Mutating a minibinder against a pyridoxamine 5'-phosphate oxidase domain protein

The starting design was a helical minibinder of 91 residues. Its target was a pyridoxamine 5'-phosphate oxidase N-terminal domain-containing protein from the Terrabacteria group. All structures and outcomes here were computed, and none was measured in a laboratory.

Target sequence: MAGMANWSEVEAAAPRLAVAVRGRFEAYGLAILATLRRDGSPRVSGIEPLFALGELWLGMMPDSRKAIDLSRDPRCALHNATTDKNVADGDAKITGRALAVTDQESLDAYRAAWAASAEIPVPEPFALFRVDVTELATIGVGDEELVIDFWREGGPPTRTTRK

Starting design: SSSEYVKLGREFLKHQGYSDMSDEAVKAIMAKMYKVSPRFMYGFFGVDDDEVAELEESLKKADEVELTEKEREFVEAMEEFLERYDERAKR

Backbone model:
């Protein structure tokens, strides 16, 4: 079994990094999702992730290309939307696997969490996935240094700086 | 055969209670939604680059497509929803 953690487990293992990553993703709302095509080549698409109920949720149009990709191969990565090419607001990345969620209880919980967060109803119909995380990273600039915070499941978070 | 976004649009509309629509009507509605929120089309539907050009072409003709009264009501409601969707995404 590959080492993976749901969002609440990530928060427990790397709380400061998890807060930073979540903050970067929530600052804009729309993020970039990388998935794998049938031939293994990458696909990038837009996605609006939701952090709620101890999970990282990805909702999307059923049978969309990204939904079909994830149903075949759950490997994925997320990058926040950047607002500044100088990385002033910081970049965040999540790597993991997006696993399909079809039980009614989870779907209803997602609807409620989305509506509470977005103050609009979730678009219907939707396919739902939850992300089990293998790696997190933030990259930013502070005091003329590049600062990289990194976490891999199974180990402690680390910080690297480069001048 | 319909392009991928038209097939997804048809399923989206069917879920809203609008079945038996022509491809032309589906394309027009999807184009109107795209005009209001390219973000929704990119983020939720996952429209690819090769489909964007088709959406832009459909948009040029969208007002010429005859829609039923119920379809027009849906478009108005959806445009209002998408405006709220876009404002939320800017926060």
């Amino acid at each position: 079994m590959a080492g993976m953690a749901n969002w609440s487990e990530v928060e427990a293992a790397a709380p400061r990094l998890a807060v930073a990553v979540r903050g970067r993703f929530e600052a804009y709302g729309l993020a970039i999702l990388a998935t794998l095509r049938r031939d293994g080549s990458p696909r990038v698409s837009g996605i609006e992730p939701l952090f709620a109920l101890g999970e990282l949720w990805l909702g999307m149009m059923p049978d969309s290309r990204k939904a079909i990709d994830l149903s075949r191969d759950p490997r994925c990565a997320l990058h926040n939307a950047t607002t500044d090419k100088n990385v002033a607001d910081g970049d965040a990345k999540i790597t993991g696997r997006a696993l399909a969620v079809t039980d009614q209880e989870s779907l209803d919980a997602y609807r409620a969490a989305w509506a509470a967060s977005a103050e609009i109803p979730v678009p219907e119909p939707f396919a739902l996935f939850r992300v089990d995380v293998t790696e997190l990273a933030t990259i930013g600039v502070g005091d003329e240094e590049l600062v990289i915070d990194f976490w891999r499941e199974g180990g402690p978070p680390t910080r690297t700086t480069r001048k | 055969s319909s392009s991928e976004y038209v097939k997804l649009g048809r399923e989206f509309l069917k879920h809203q209670g609008y079945s038996d629509m022509s491809d032309e009507a589906v394309k027009a509605i999807m184009a109107k939604m795209y005009k209001v929120s390219p973000r929704f089309m990119y983020g939720f539907f996952g429209v690819d680059d090769d489909e964007v050009a088709e959406l832009e072409e459909s948009l040029k003709k969208a007002d010429e497509v005859e829609l039923t009264e119920k379809e027009r009501e849906f478009v108005e409601a959806m445009e209002e929803f998408l405006e709220r969707y876009d404002e939320r995404a800017k926060r």

The binder's Leu8, Phe12, Phe44 and Phe45 gathered around target Met61, while its fifth helix lay against target Ile120. Four acidic binder residues, Glu4, Asp48, Asp50 and Glu51, surrounded target Arg65.

1. The first mutant combined Gly46 to Asp and Phe81 to Tyr. The loop glycine had grazed target Lys66, and the phenylalanine, in helix 5, had rested on target Ile120. The pair appeared beneficial to predicted binding and was kept. Asp46 hydrogen-bonded with target Arg65 and Lys66, and Tyr81 with the backbone of target Pro121. Either gain may have outweighed two lost salt bridges, from binder Asp48 to target Arg43 and from binder Asp50 to target Arg65.

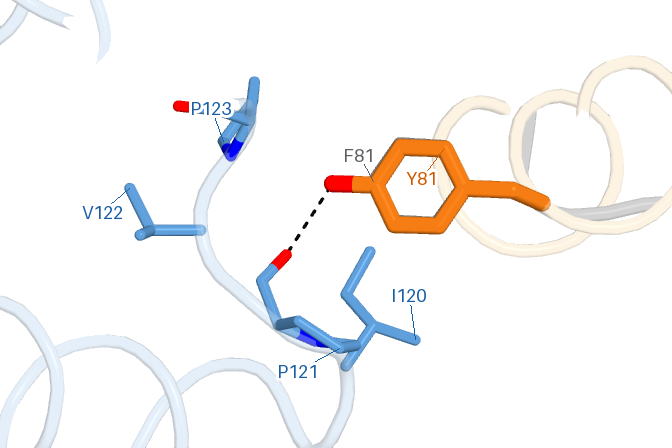
Phe81 to Tyr beside target Ile120 and Pro121, with the old side chain gray, the new one orange and target residues blue. In every panel, a dashed line is a polar contact in that particular model; the discussion ignores those that don't recur across predictions.

2. Next came His15 to Tyr in helix 1 and Gly43 to Asn in helix 3. The histidine had touched target Glu124 and Pro125, and the glycine backbone had hydrogen-bonded to target Lys66. As far as modelled binding went, the pair was neutral, and it was dropped. Tyr15 added a hydrogen bond to target Glu124, and Asn43 one to target Gly46. These may only have repaid the cost of displacing water.

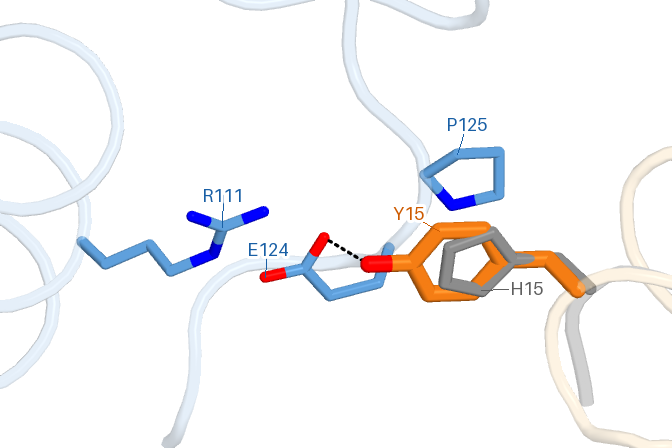
His15 to Tyr beside target Glu124 and Pro125.

3. This mutant carried Phe12 to Val, Gly43 to Ser and Arg91 to Val. Phe12, in helix 1, had lain against target Met61 and Glu124, Gly43 had bonded to target Lys66, and the terminal Arg91 had brushed target Ala27 and Tyr28. The variant was predicted to bind less strongly and was discarded. Val12 still reached target Met61, but binder Gln16 and Phe44 lost hydrogen bonds to the target backbone. Removing the ring may have loosened its neighbours.

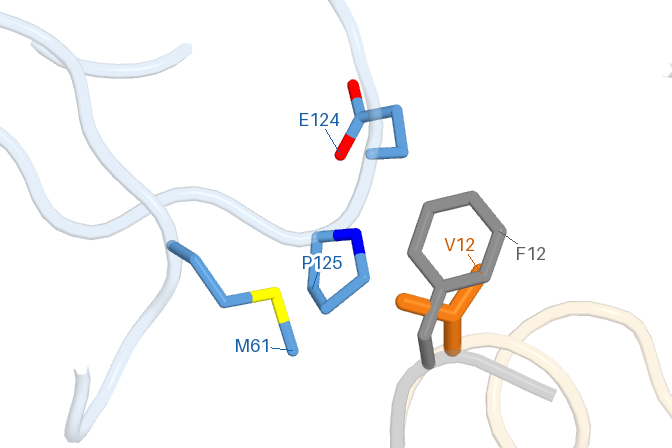
Phe12 to Val near target Met61, Glu124 and Pro125.

4. Gln16 to Asn was paired with Phe44 to Tyr. Gln16 had bonded to the backbone of target Glu124, and Phe44, in helix 3, had nestled among target Met60, Met61 and Pro123. The mutations appeared inconsequential for predicted binding and were not kept. Both preserved the old contacts, which may explain the tolerance, and Tyr44 added a hydrogen bond to the backbone of target Pro125.

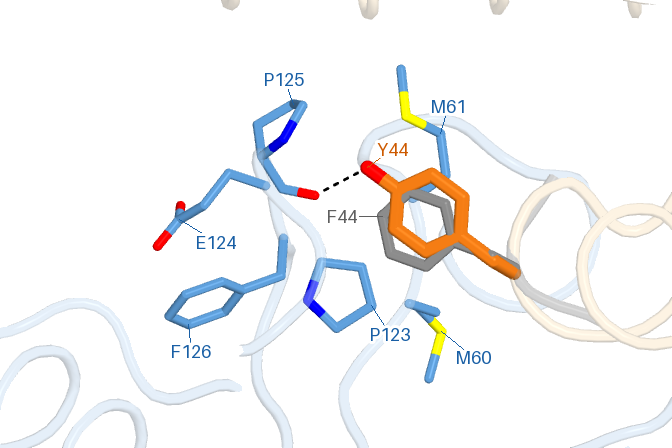
Phe44 to Tyr among target Met60, Met61, Pro123 and Pro125.

5. Asp48 to Ser, Tyr81 to Phe and Arg88 to Ala came together. Asp48, in a loop, had formed a salt bridge with target Arg65, and Arg88, in helix 5, another with target Glu48, while Tyr81 had bonded to target Pro121. For computed binding, the set was detrimental, and it was rejected. All three polar links disappeared, although Phe81 and Ala88 retained nonpolar contacts. The lost links were a plausible cause, but their shares could not be separated.

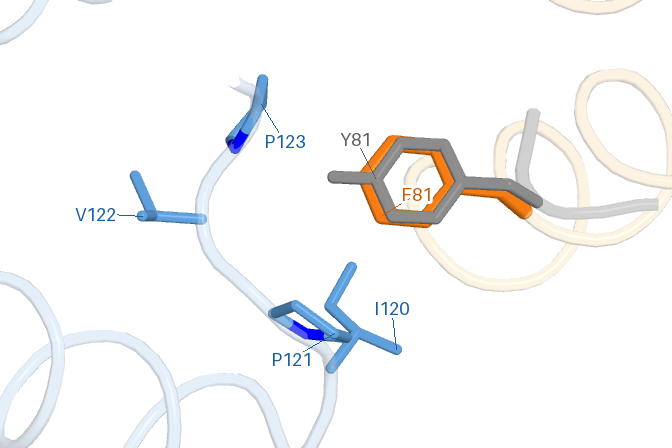
Tyr81 to Phe beside target Ile120, Pro121 and Pro123.

6. Phe12 to Trp, Asp48 to Leu and Arg88 to Val altered a ring on target Met61 and the salt bridges to target Arg65 and Glu48. The variant was predicted to bind far less strongly and was dropped. Trp12 bonded to the backbone of target Glu124, but both bridges vanished and binder Leu8 left target Met61. Crowding by the larger ring may have compounded the loss of charge pairing.

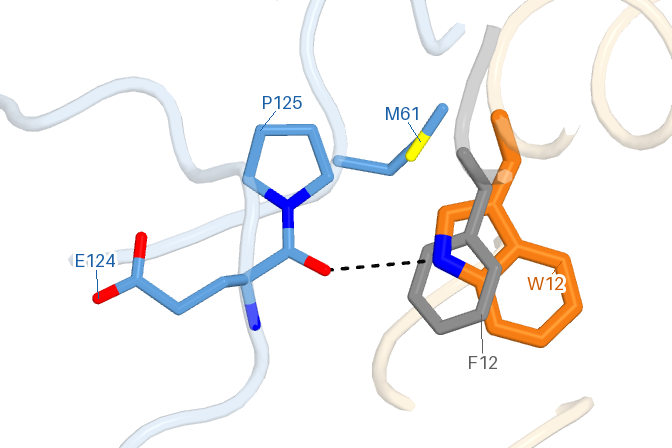
Phe12 to Trp near target Met61 and Glu124.

7. Leu8 to Tyr, Phe12 to Met and Phe44 to Val changed three residues that had all touched target Met61. The combination appeared severely detrimental to predicted binding and was discarded. Tyr8 kept that contact, but Met12 touched only target Pro125, and Val44 only target Pro123. The backbone hydrogen bond between binder position 44 and target Met61 also went. The likeliest explanation was the breakup of the hydrophobic cluster.

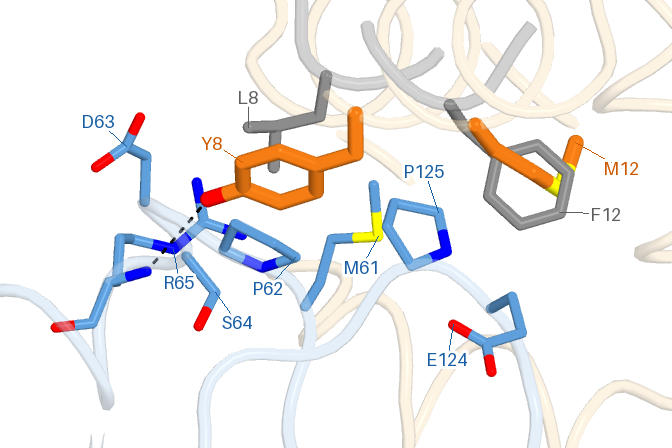
Leu8 to Tyr and Phe12 to Met around target Met61, Ser64 and Pro125.

8. Gly43 to Asn and Asp48 to Ser replaced the partners of target Lys66 and Arg65, respectively. As far as predicted binding went, they were neutral, and the best design so far stood. Asn43 kept its backbone bond and touched target Gly46, while Ser48 scarcely reached the arginine. That salt bridge seemed dispensable, perhaps because binder Glu51 supplied another.

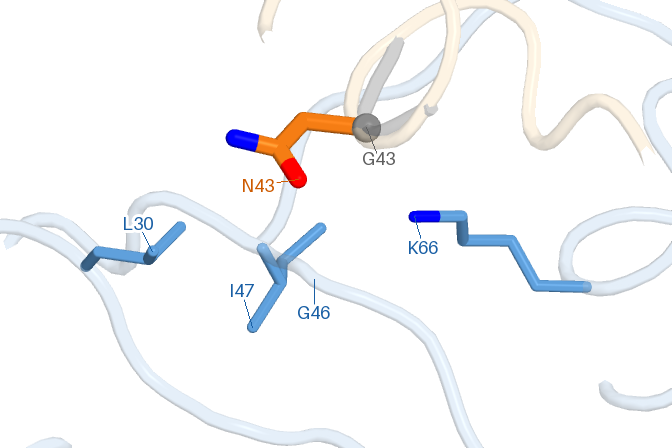
Gly43 to Asn near target Gly46 and Lys66.

9. Asp46 to Gln and Glu51 to Gln removed two negative charges. Asp46 had bonded to target Arg65 and Lys66, and Glu51, in helix 4, had paired with the same arginine. The variant was expected to bind less strongly and was rejected. Gln46 bonded to the backbone of both target residues, but Gln51 made little contact. Neutral amides probably suited this basic patch less well than acids.

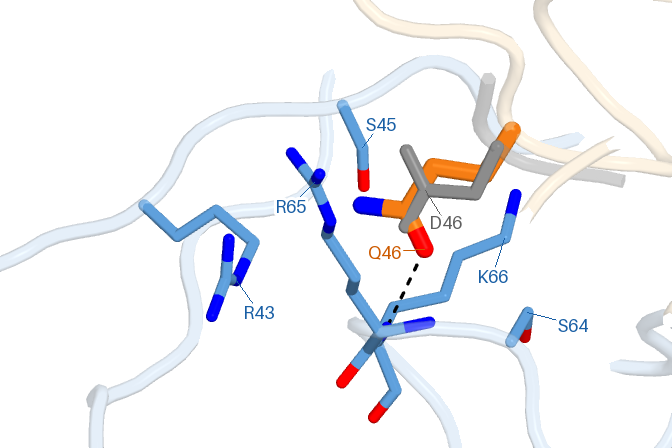
Asp46 to Gln beside target Ser45, Arg65 and Lys66.

10. This mutant combined Glu4 to His, Asp48 to Ser and Ala53 to Leu. Glu4, in helix 1, and Asp48 had both contacted target Arg65, whereas Ala53, in helix 4, had no lasting target contact. The set appeared beneficial to modelled binding and gave the new best design so far. His4 stayed against the arginine and gained a hydrogen bond to the backbone of target Asp63. Ser48 gave up its salt bridge, binder Asp46 lost its bond to the arginine, and Leu53 remained off the interface. The histidine's bond was a plausible source of the gain, though no mutant isolated it.

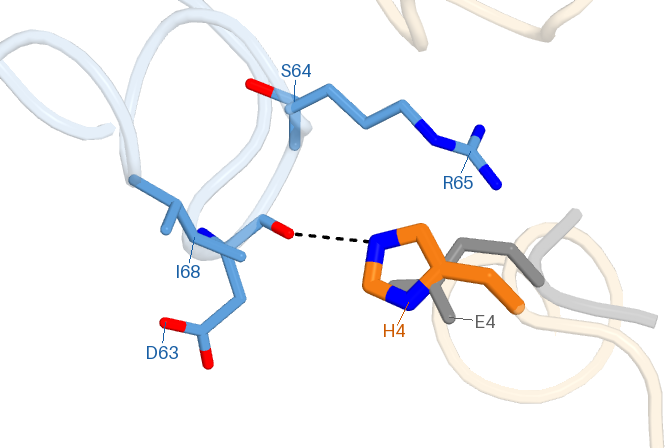
Glu4 to His beside target Asp63 and Arg65.

11. His15 to Trp accompanied Asp46 to Thr. The histidine had rested on target Glu124 and Pro125, and the aspartate had bonded to the backbone of target Lys66. In terms of predicted binding, the pair was detrimental, and it was dropped. Trp15 kept the same partners and Thr46 bonded differently to the lysine, while binder Leu8 lost target Met61. The missing charge or the added bulk may have outweighed new contacts from binder Arg39 and Tyr42.

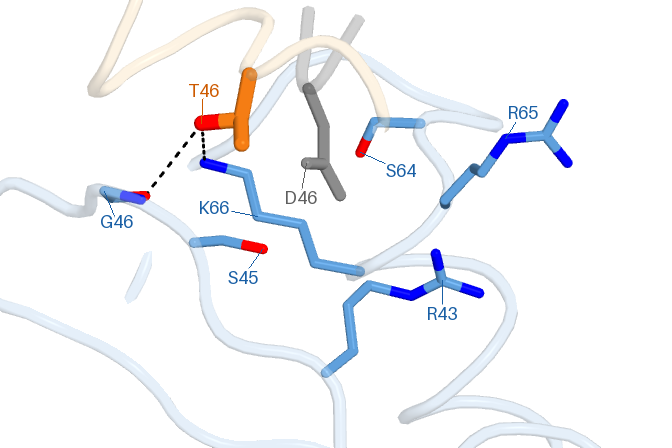
Asp46 to Thr near target Arg65 and Lys66.

12. His15 to Tyr and Phe44 to Tyr were combined, changing rings that had touched target Glu124 and Pro125, and target Met60, Met61 and Pro123, respectively. The variant was predicted to bind about as strongly and was not kept. Tyr15 bonded to target Glu124, and Tyr44 to the backbone of target Glu124 and Pro125. The preserved packing seemed to matter more than the extra hydrogen bonds.

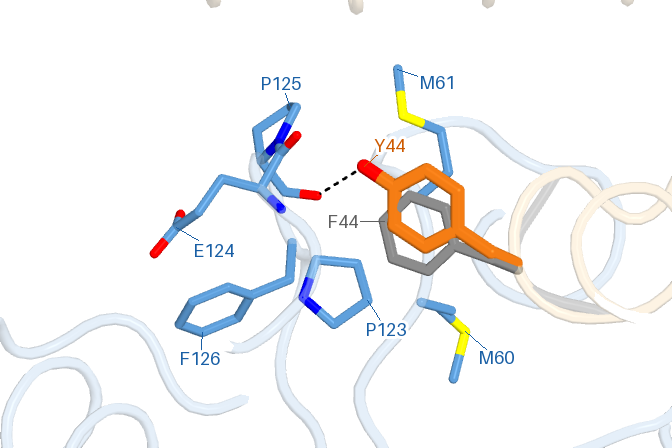
Phe44 to Tyr beside target Met61, Glu124 and Pro125.

13. His4 to Leu, His15 to Glu and Glu51 to Asp altered contacts with target Asp63, Glu124 and Arg65, respectively. They appeared detrimental to computed binding and were discarded. Asp51 retained the salt bridge, but Leu4 lacked the histidine's hydrogen bond, and Glu15 placed a negative charge near target Glu124. The lost bond, the repulsion or both probably contributed.

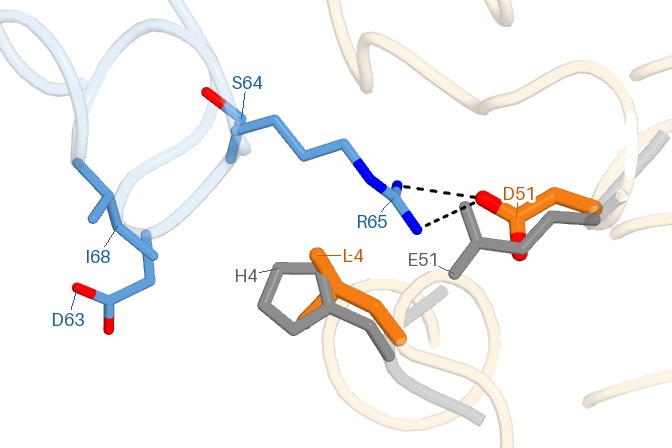
His4 to Leu and Glu51 to Asp around target Asp63 and Arg65.

14. His15 to Tyr and Phe44 to Tyr returned with Arg84 to Lys. The two rings had met target Glu124 and Met61 as before, and Arg84, in helix 5, had leaned on target Ile120. As far as predicted binding went, the set was neutral, and it was left behind. The tyrosines repeated their hydrogen bonds, and Lys84 still touched the isoleucine, suggesting that either long side chain could serve.

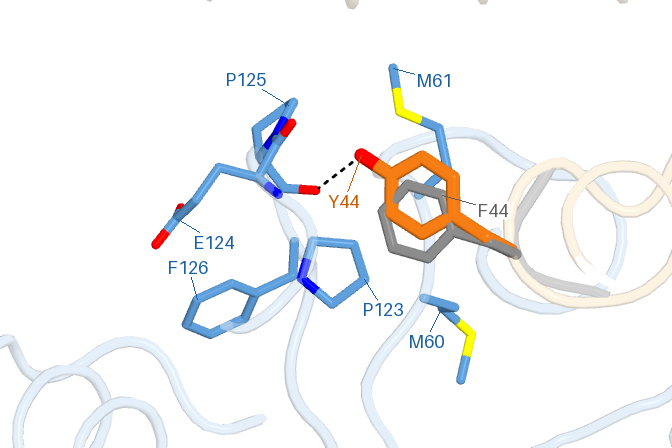
Phe44 to Tyr with target Met60, Met61 and Pro123 to Phe126.

15. Tyr42 to Trp was joined by Asp46 to Glu. Tyr42, in helix 3, had skimmed target Gly46, and Asp46 had held target Lys66. The variant was predicted to bind less strongly and was rejected. Trp42 spread over target Leu30, Ser45 and Gly46, and Glu46 bonded to the backbone of target Arg65 and Lys66. These richer contacts did not explain the decline.

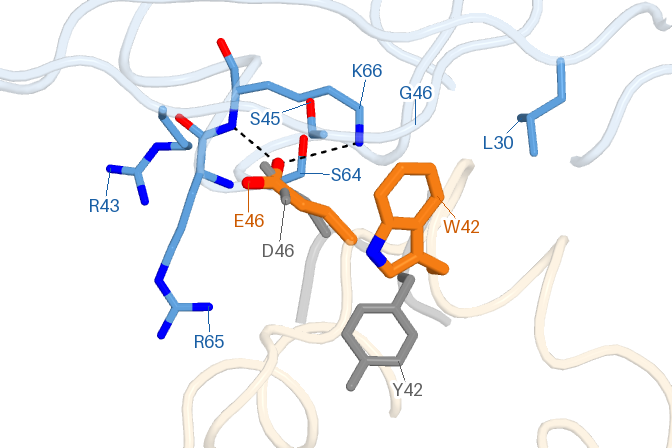
Asp46 to Glu and Tyr42 to Trp near target Leu30, Ser45, Arg65 and Lys66.

The best design overall was mutant 10, which carried Glu4 to His, Gly46 to Asp, Asp48 to Ser, Ala53 to Leu and Phe81 to Tyr. Its predicted binding was far better than that of the starting design, and its interface was modelled with confidence.

Final design: SSSHYVKLGREFLKHQGYSDMSDEAVKAIMAKMYKVSPRFMYGFFDVSDDEVLELEESLKKADEVELTEKEREFVEAMEEYLERYDERAKR

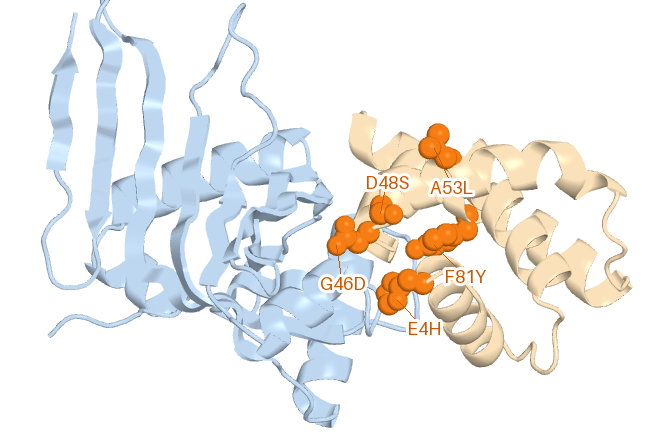
The final complex, with the target pale blue, the binder pale orange and side chains that differ from the start as orange spheres.

The predictions favored a hydrophobic cluster of binder Leu8, Phe12, Phe44 and Phe45 around target Met61. Tyrosine was tolerated at binder positions 15 and 44, whereas every mutant that replaced Phe12 fared worse. Around the cluster, they favored binder side chains that hydrogen-bonded to the target backbone, namely His4, Gln16, Asp46 and Tyr81. They also favored an acid at binder position 51 facing target Arg65, and arginine at position 88 facing target Glu48.

The binder changes to avoid were a small side chain at 44, an acid at 15, and Gln, Thr or Glu in place of Asp46. Because mutations always came in groups, each preference remained an inference, and extra contacts alone did not ensure better predicted binding.